# A nanobody against a Bacillus carrier domain

The target is a carrier domain-containing protein from Bacillus, and the binder is a 113-residue nanobody.

Target sequence: MSTLKTVKENLIQSVIASVLAVISEKGLKPVEELKIDGSPVEYAGDVGMFISALIELHDIFELNFEIDLNEVGTKFLTIESLVEYFMIRIVDEKI

Starting nanobody: DVQLVESGGGLVQPGGSLRLSCAASESISNIKLIAWYRQGPGEQRELVAVIYRSGSKTYADSVKGRFTISRDNAKNMVYLLMSNLRPEDTAVYYCNRNVLAPWGQGTQVTVSS

The predicted pose of the binder on its target:
Amino acid sequence: MSTLKTVKENLIQSVIASVLAVISEKGLKPVEELKIDGSPVEYAGDVGMFISALIELHDIFELNFEIDLNEVGTKFLTIESLVEYFMIRIVDEKI
Amino acid sequence: DVQLVESGGGLVQPGGSLRLSCAASESISNIKLIAWYRQGPGEQRELVAVIYRSGSKTYADSVKGRFTISRDNAKNMVYLLMSNLRPEDTAVYYCNRNVLAPWGQGTQVTVSS
Repeated sequence: MSTLKTVKENLIQSVIASVLAVISEKGLKPVEELKIDGSPVEYAGDVGMFISALIELHDIFELNFEIDLNEVGTKFLTIESLVEYFMIRIVDEKI
Repeated sequence: DVQLVESGGGLVQPGGSLRLSCAASESISNIKLIAWYRQGPGEQRELVAVIYRSGSKTYADSVKGRFTISRDNAKNMVYLLMSNLRPEDTAVYYCNRNVLAPWGQGTQVTVSS
């Protein structure tokens, strides 16, 4: 019954792992300190480091970078919203 | 490109232990994370454990306290030490650097009396 739900949940956990790895390294914060409802811009240190993280994540997931750089600082308020963005892109373009 | 090859699977009795190996074709010090996944009969592949380049580790709830992920950068190896194995741990185990990278052949773990 919930095969699609199970596939999405497994994919989400893998995407979370990749997002946390990149953000953790840009901001020099241990993965354990990153919360799903926390700000990825703050965790990365600043908007510039966060843009670098976004570019790297698009490369990891083999996606074209299509985000308006003028909106980056306010587009992703939480790690969760960043994960949701990549989940949508991956499902739409890779699966 | 980096290839990851799984080994060390086998048949083991419930309560037993087994160590899986993930051998990398290139230096793992450049890989931000390596994770173990498993796929049981008729099931979807699920994430089991993650080790980050920093040394941080995370585990699925179903294996916490029983499985330990580790890495040896000098040998380009990642390990999954599985203890107190149960029949429900029966699966093909895979290591990968992200969910979109090509999957290896995996290594079969069978827990049966």

Numbering runs sequentially along each chain, without an antibody scheme. All structures and effects described here are computed predictions, with the effects judged at the binding interface.

The starting design lies along a target helix. Binder Leu33, Val50 and Tyr52 gather around target Ala17, while binder Lys32 and Arg53 form salt bridges with target Glu25. In CDR3, Val99 meets target Leu11 and Ser14, and Leu100 meets target Phe61. Each mutant is compared with the reference, the best design so far. Substitutions are always in the binder.

## 1. Leucine 33 to histidine

In CDR1, Leu33 rests against target Ala17. The predicted effect of histidine is negative. It keeps that contact and adds target Ser18, but a polar ring may suit this partly nonpolar surface less well than leucine.

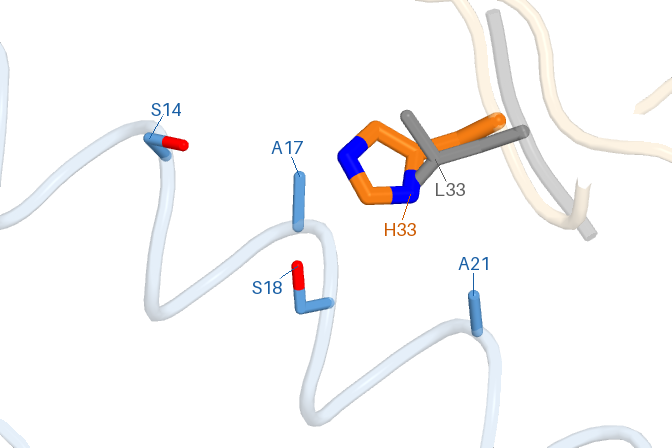
Leucine 33 (gray) to histidine (orange), with target Ser14, Ala17, Ser18 and Ala21 (blue). Only one of the repeated predictions is pictured each time, with dashes for its possible hydrogen bonds; the description keeps to bonds found in a majority of the models.

## 2. Serine 54 to glycine

Ser54, in CDR2, has no steady target contact. Glycine is predicted to strengthen binding, and this mutant becomes the reference. Glycine makes no steady contact either, so the gain may come from letting the loop turn more easily.

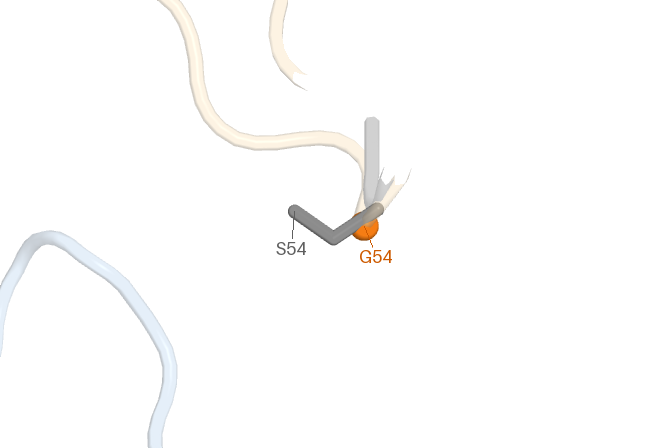
Serine 54 to glycine, with no target residue close enough to draw.

## 3. Tyrosine 52 to arginine, asparagine 98 to tyrosine, leucine 100 to phenylalanine

Tyr52 covers target Ala17, Ala21 and Val31, Asn98 touches target Ile60, and Leu100 touches target Phe61. The predicted effect is strongly negative. No reliable binding arrangement emerges. A charge facing nonpolar residues could be costly, but the substitutions cannot be judged separately here.

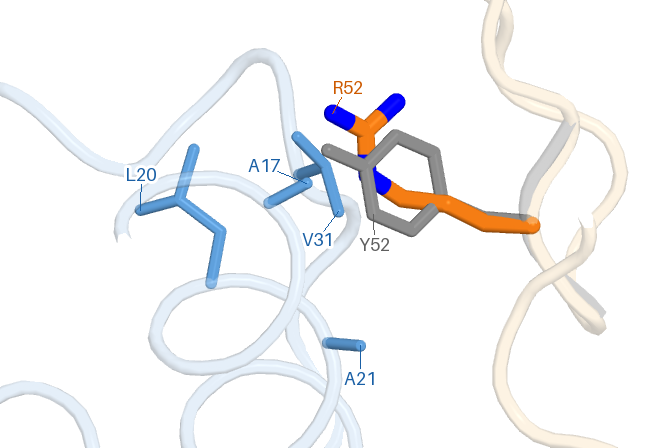
Tyrosine 52 to arginine, overlaid near target Ala17, Leu20, Ala21 and Val31.

## 4. Leucine 100 to phenylalanine

Leu100, which lies against target Phe61, now changes alone. The predicted effect is positive, and Phe100 joins the reference. Its ring keeps Phe61 and also reaches target Ile90 and Lys94, probably filling this largely nonpolar patch better. Phenylalanine alone therefore cannot explain the previous result.

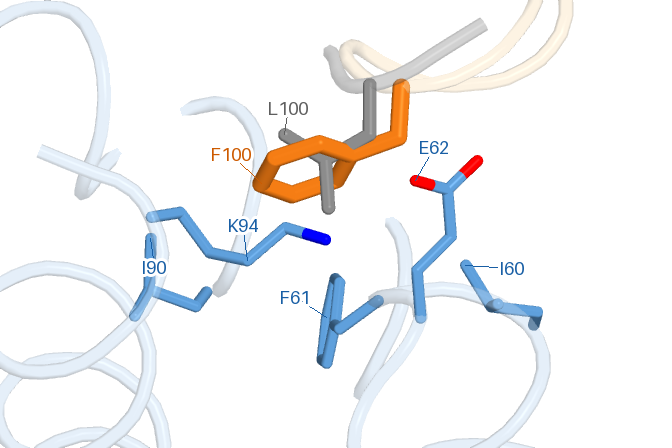
Leucine 100 to phenylalanine, with target Ile60, Phe61, Glu62, Ile90 and Lys94.

## 5. Isoleucine 28 to leucine, tyrosine 52 to threonine, lysine 57 to threonine

Ile28 and Lys57 lack steady contacts, while Tyr52 covers target Ala17, Ala21 and Val31. Together, the substitutions are predicted to weaken binding.

The nanobody shifts. Thr52 touches target Ala21 and Val22 and hydrogen-bonds to Glu25, Thr57 grazes target Val31, and Leu28 stays clear. Binder Lys32 leaves target Val22 and Glu25 for Asp59 and Ile60. The new contacts apparently fail to repay those lost.

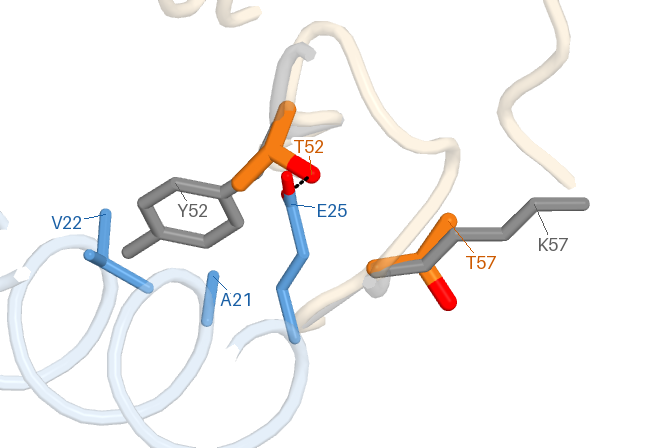
Tyrosine 52 and lysine 57 to threonine, overlaid near target Ala21, Val22 and Glu25.

## 6. Tyrosine 52 to threonine, serine 56 to valine, valine 99 to glutamate

Tyr52 starts from the same contacts. Ser56 touches target Val31 and hydrogen-bonds to Glu32, and Val99 meets target Leu11 and Ser14. This combination is predicted to strengthen binding, and all three substitutions are carried forward.

The nanobody shifts again, with Thr52 touching target Ala21 and bonding to Glu25, and binder Lys32 trading Glu25 for Asp59. Val56 settles against target Ala21 and Glu25, while Glu99 keeps valine's contacts and adds a hydrogen bond to Ser14. Thr52, common to both shifted mutants, probably prompts the move, but no single substitution can be credited with the gain.

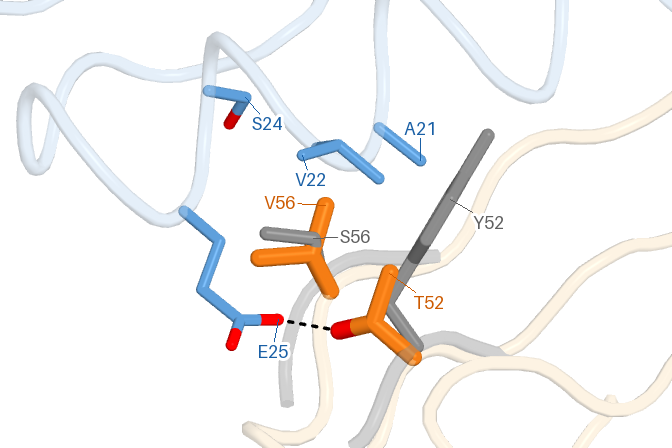
Tyrosine 52 to threonine and serine 56 to valine, overlaid near target Ala21, Val22, Ser24 and Glu25.

## 7. Leucine 33 to asparagine, glycine 55 to threonine, phenylalanine 100 to leucine

Leu33 now lies against target Ser18 and Ile60, Gly55 has no steady partner, and Phe100 spans target Phe61, Ile90 and Lys94. Predicted binding weakens sharply. The model finds no dependable placement, plausibly because two nonpolar contacts are eroded at once, although Thr55 may contribute.

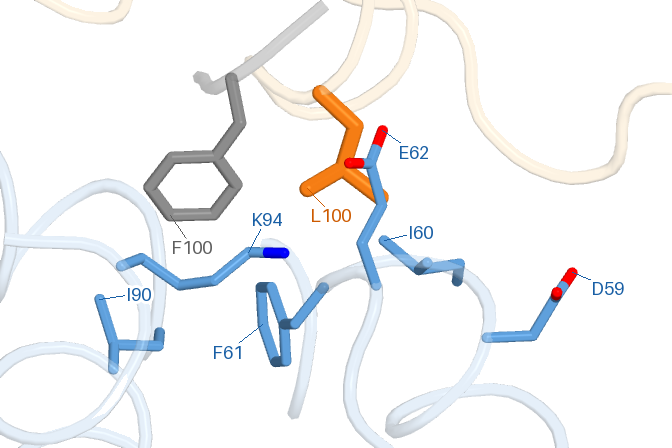
Phenylalanine 100 to leucine, overlaid near target Asp59 through Glu62, Ile90 and Lys94.

## 8. Isoleucine 28 to leucine

Ile28 makes no steady contact with the target. The predicted effect of leucine is neutral, and the reference stands. Leucine also stays off the interface, which suggests that it was not the cause of the loss in mutant 5.

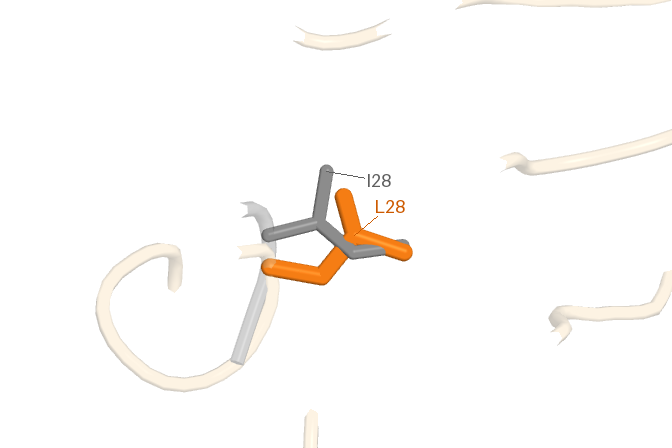
Isoleucine 28 to leucine, with no target residue within drawing range.

## 9. Glycine 54 to asparagine

Since the shift, the backbone of Gly54 hydrogen-bonds to target Glu25. Asparagine leaves predicted binding about the same and is not retained. The bond survives, and the side chain leans on Glu25. Asparagine often fits turns that favor glycine, which may explain the tolerance.

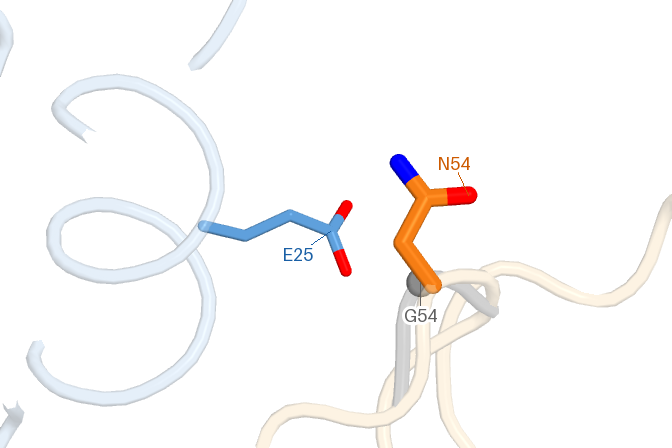
Glycine 54 to asparagine, beside target Glu25.

## 10. Valine 56 to asparagine

Val56 sits against target Ala21 and Glu25. Asparagine is predicted to weaken binding greatly. It nevertheless forms hydrogen bonds to target Ser24 and the backbone of Ala21. These probably repay neither the cost of stripping water from the amide nor the loss of valine's nonpolar fit.

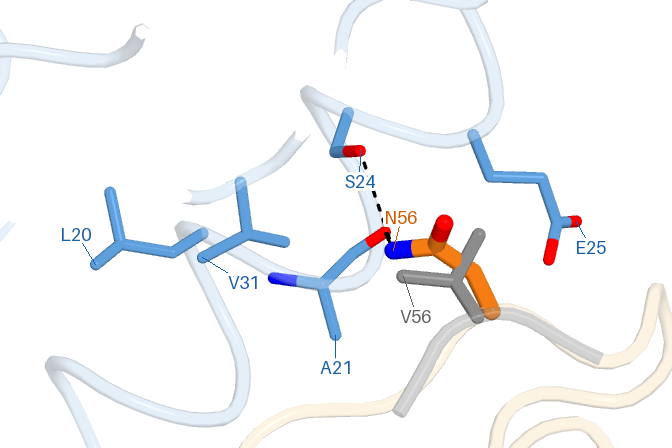
Valine 56 to asparagine, with target Leu20, Ala21, Ser24, Glu25 and Val31.

## 11. Glycine 54 to threonine, valine 56 to aspartate, lysine 57 to tryptophan

Gly54 bonds to target Glu25, Val56 contacts target Ala21 and Glu25, and Lys57 only brushes target Val31. The predicted effect is heavily negative. The complex has no credible modelled arrangement. Repulsion between Asp56 and Glu25 is one possible cause among the three changes.

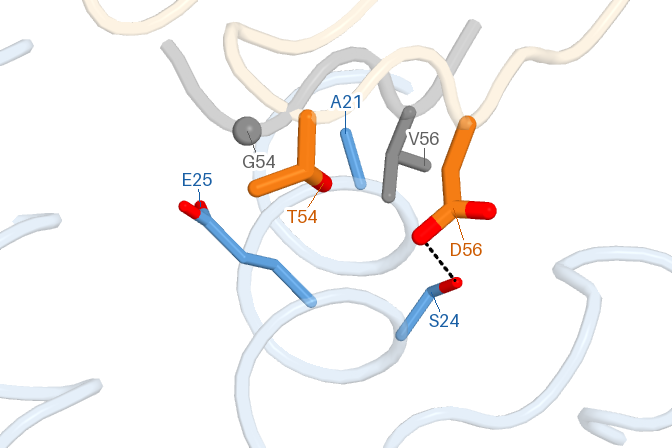
Valine 56 to aspartate and glycine 54 to threonine, with target Ala21, Ser24 and Glu25.

## 12. Glycine 55 to serine

Gly55 has no lasting contact with the target. With serine, predicted binding is essentially unchanged, so glycine stays. Serine finds no partner either, and the loop seems to have room for it.

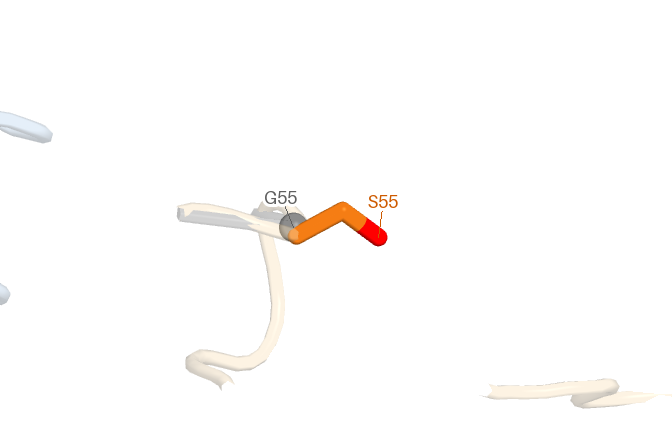
Glycine 55 to serine, with no target residue near enough to show.

## 13. Glycine 54 to threonine, glycine 55 to asparagine, phenylalanine 100 to tyrosine

Gly54 bonds to target Glu25, Gly55 is free, and Phe100 lies among target Phe61, Ile90 and Lys94. The mutant is predicted to bind far more weakly.

Thr54 still bonds to Glu25, and Asn55 has no steady contact. Tyr100 keeps the ring's contacts, adding target Glu62 and a hydrogen bond to the Phe61 backbone. These contacts do not explain the loss. Strain from replacing both glycines is possible, as is a cost of burying the hydroxyl.

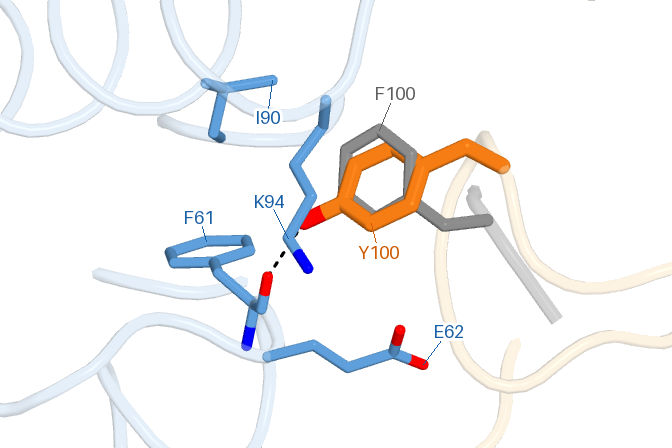
Phenylalanine 100 to tyrosine, with target Phe61, Glu62, Ile90 and Lys94.

## 14. Leucine 33 to methionine, glycine 54 to histidine, valine 56 to leucine

Leu33 touches target Ser18 and Ile60, while Gly54 and Val56 both meet target Glu25. A large negative effect is predicted. No trustworthy placement is found. Longer or bulkier side chains may crowd the interface, though none is tested alone.

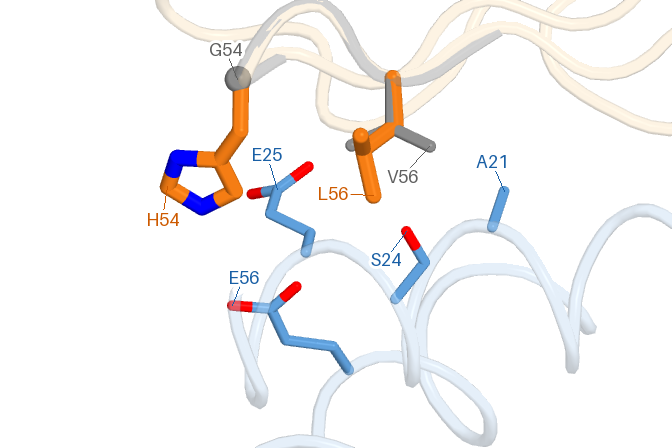
Valine 56 to leucine and glycine 54 to histidine, overlaid near target Ala21, Ser24, Glu25 and Glu56.

## 15. Threonine 58 to isoleucine

Thr58, in CDR2, contacts target Ala21 and Val31. Isoleucine makes little predicted difference, and threonine remains. The larger side chain also reaches target Ala17 and Leu20, but this extra contact at the edge of the site apparently adds little.

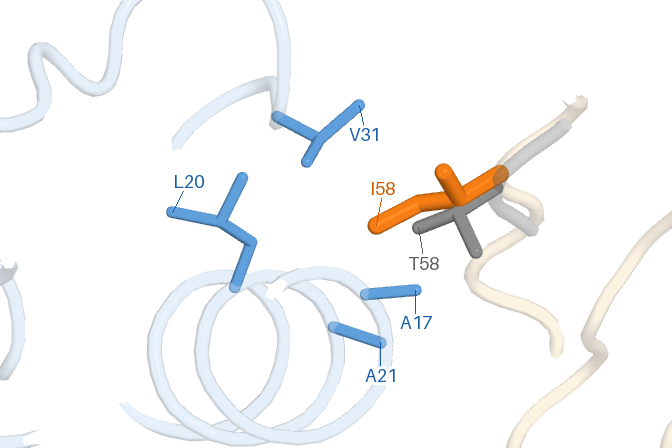
Threonine 58 to isoleucine, with target Ala17, Leu20, Ala21 and Val31.

## 16. Arginine 97 to isoleucine

Arg97, in CDR3, forms a salt bridge with target Glu62. The predicted effect of isoleucine is negligible, and the reference is kept. Ile97 loses the bridge and only skims target Ile60, so the charge pair appears dispensable.

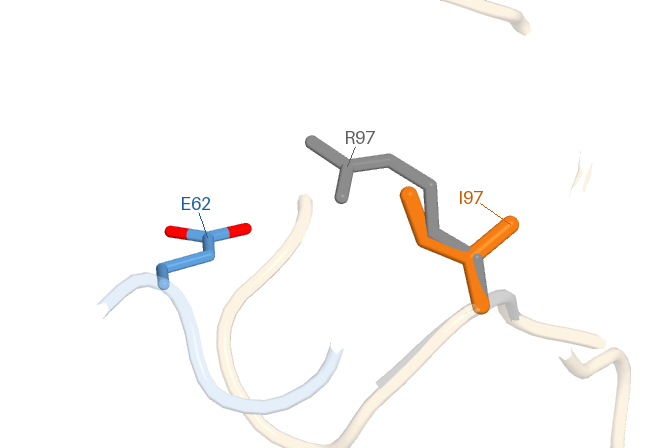
Arginine 97 to isoleucine, near target Glu62.

## 17. Arginine 97 to glycine

The same arginine, paired with target Glu62, now loses its whole side chain. This is predicted to weaken binding severely. Like isoleucine, glycine gives up the bridge and just grazes target Ile60. The difference therefore probably lies within the binder, where a side chain may brace CDR3.

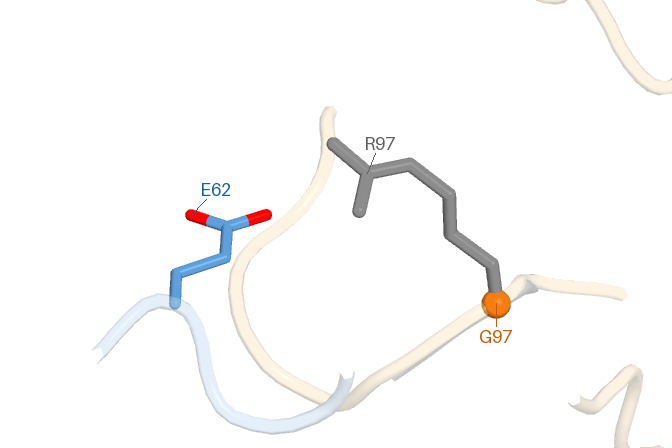
Arginine 97 to glycine, near target Glu62.

## The final design

The best design is mutant 6, which carries Thr52, Gly54, Val56, Glu99 and Phe100. It is predicted to bind far better than the start, and its interface is modelled with confidence.

Final nanobody: DVQLVESGGGLVQPGGSLRLSCAASESISNIKLIAWYRQGPGEQRELVAVITRGGVKTYADSVKGRFTISRDNAKNMVYLLMSNLRPEDTAVYYCNRNEFAPWGQGTQVTVSS

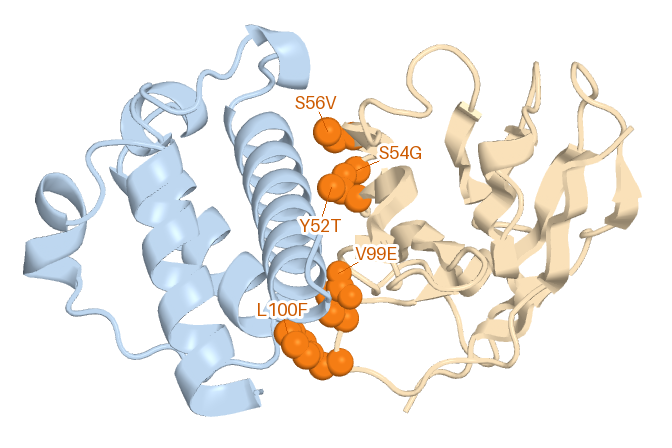
The final complex, with the target pale blue, the binder pale orange and the changed side chains as orange spheres.

## What this target wants

The predictions favor phenylalanine at binder position 100, against target Phe61, Ile90 and Lys94, and compact, nonpolar valine at 56, against target Ala21 and Glu25. Leucine is preferred at 33, beside target Ser18 and Ile60. Position 54 does well with glycine or asparagine, whose backbone bonds to target Glu25, and 97 needs a substantial side chain, though not necessarily a charge.

Binder Thr52 and Glu99, which hydrogen-bond to target Glu25 and Ser14, are supported only in combination with Val56. Binder Lys32 and Arg53 complement target Asp59 and Glu56, although neither is varied. Positions 28, 55 and 58 tolerate modest changes.

The predictions argue against glycine at 97, against polar replacements for Leu33 or Val56 and, less certainly, against crowding the CDR2 turn. Extra hydrogen bonds alone are a poor guide to improvement on this surface.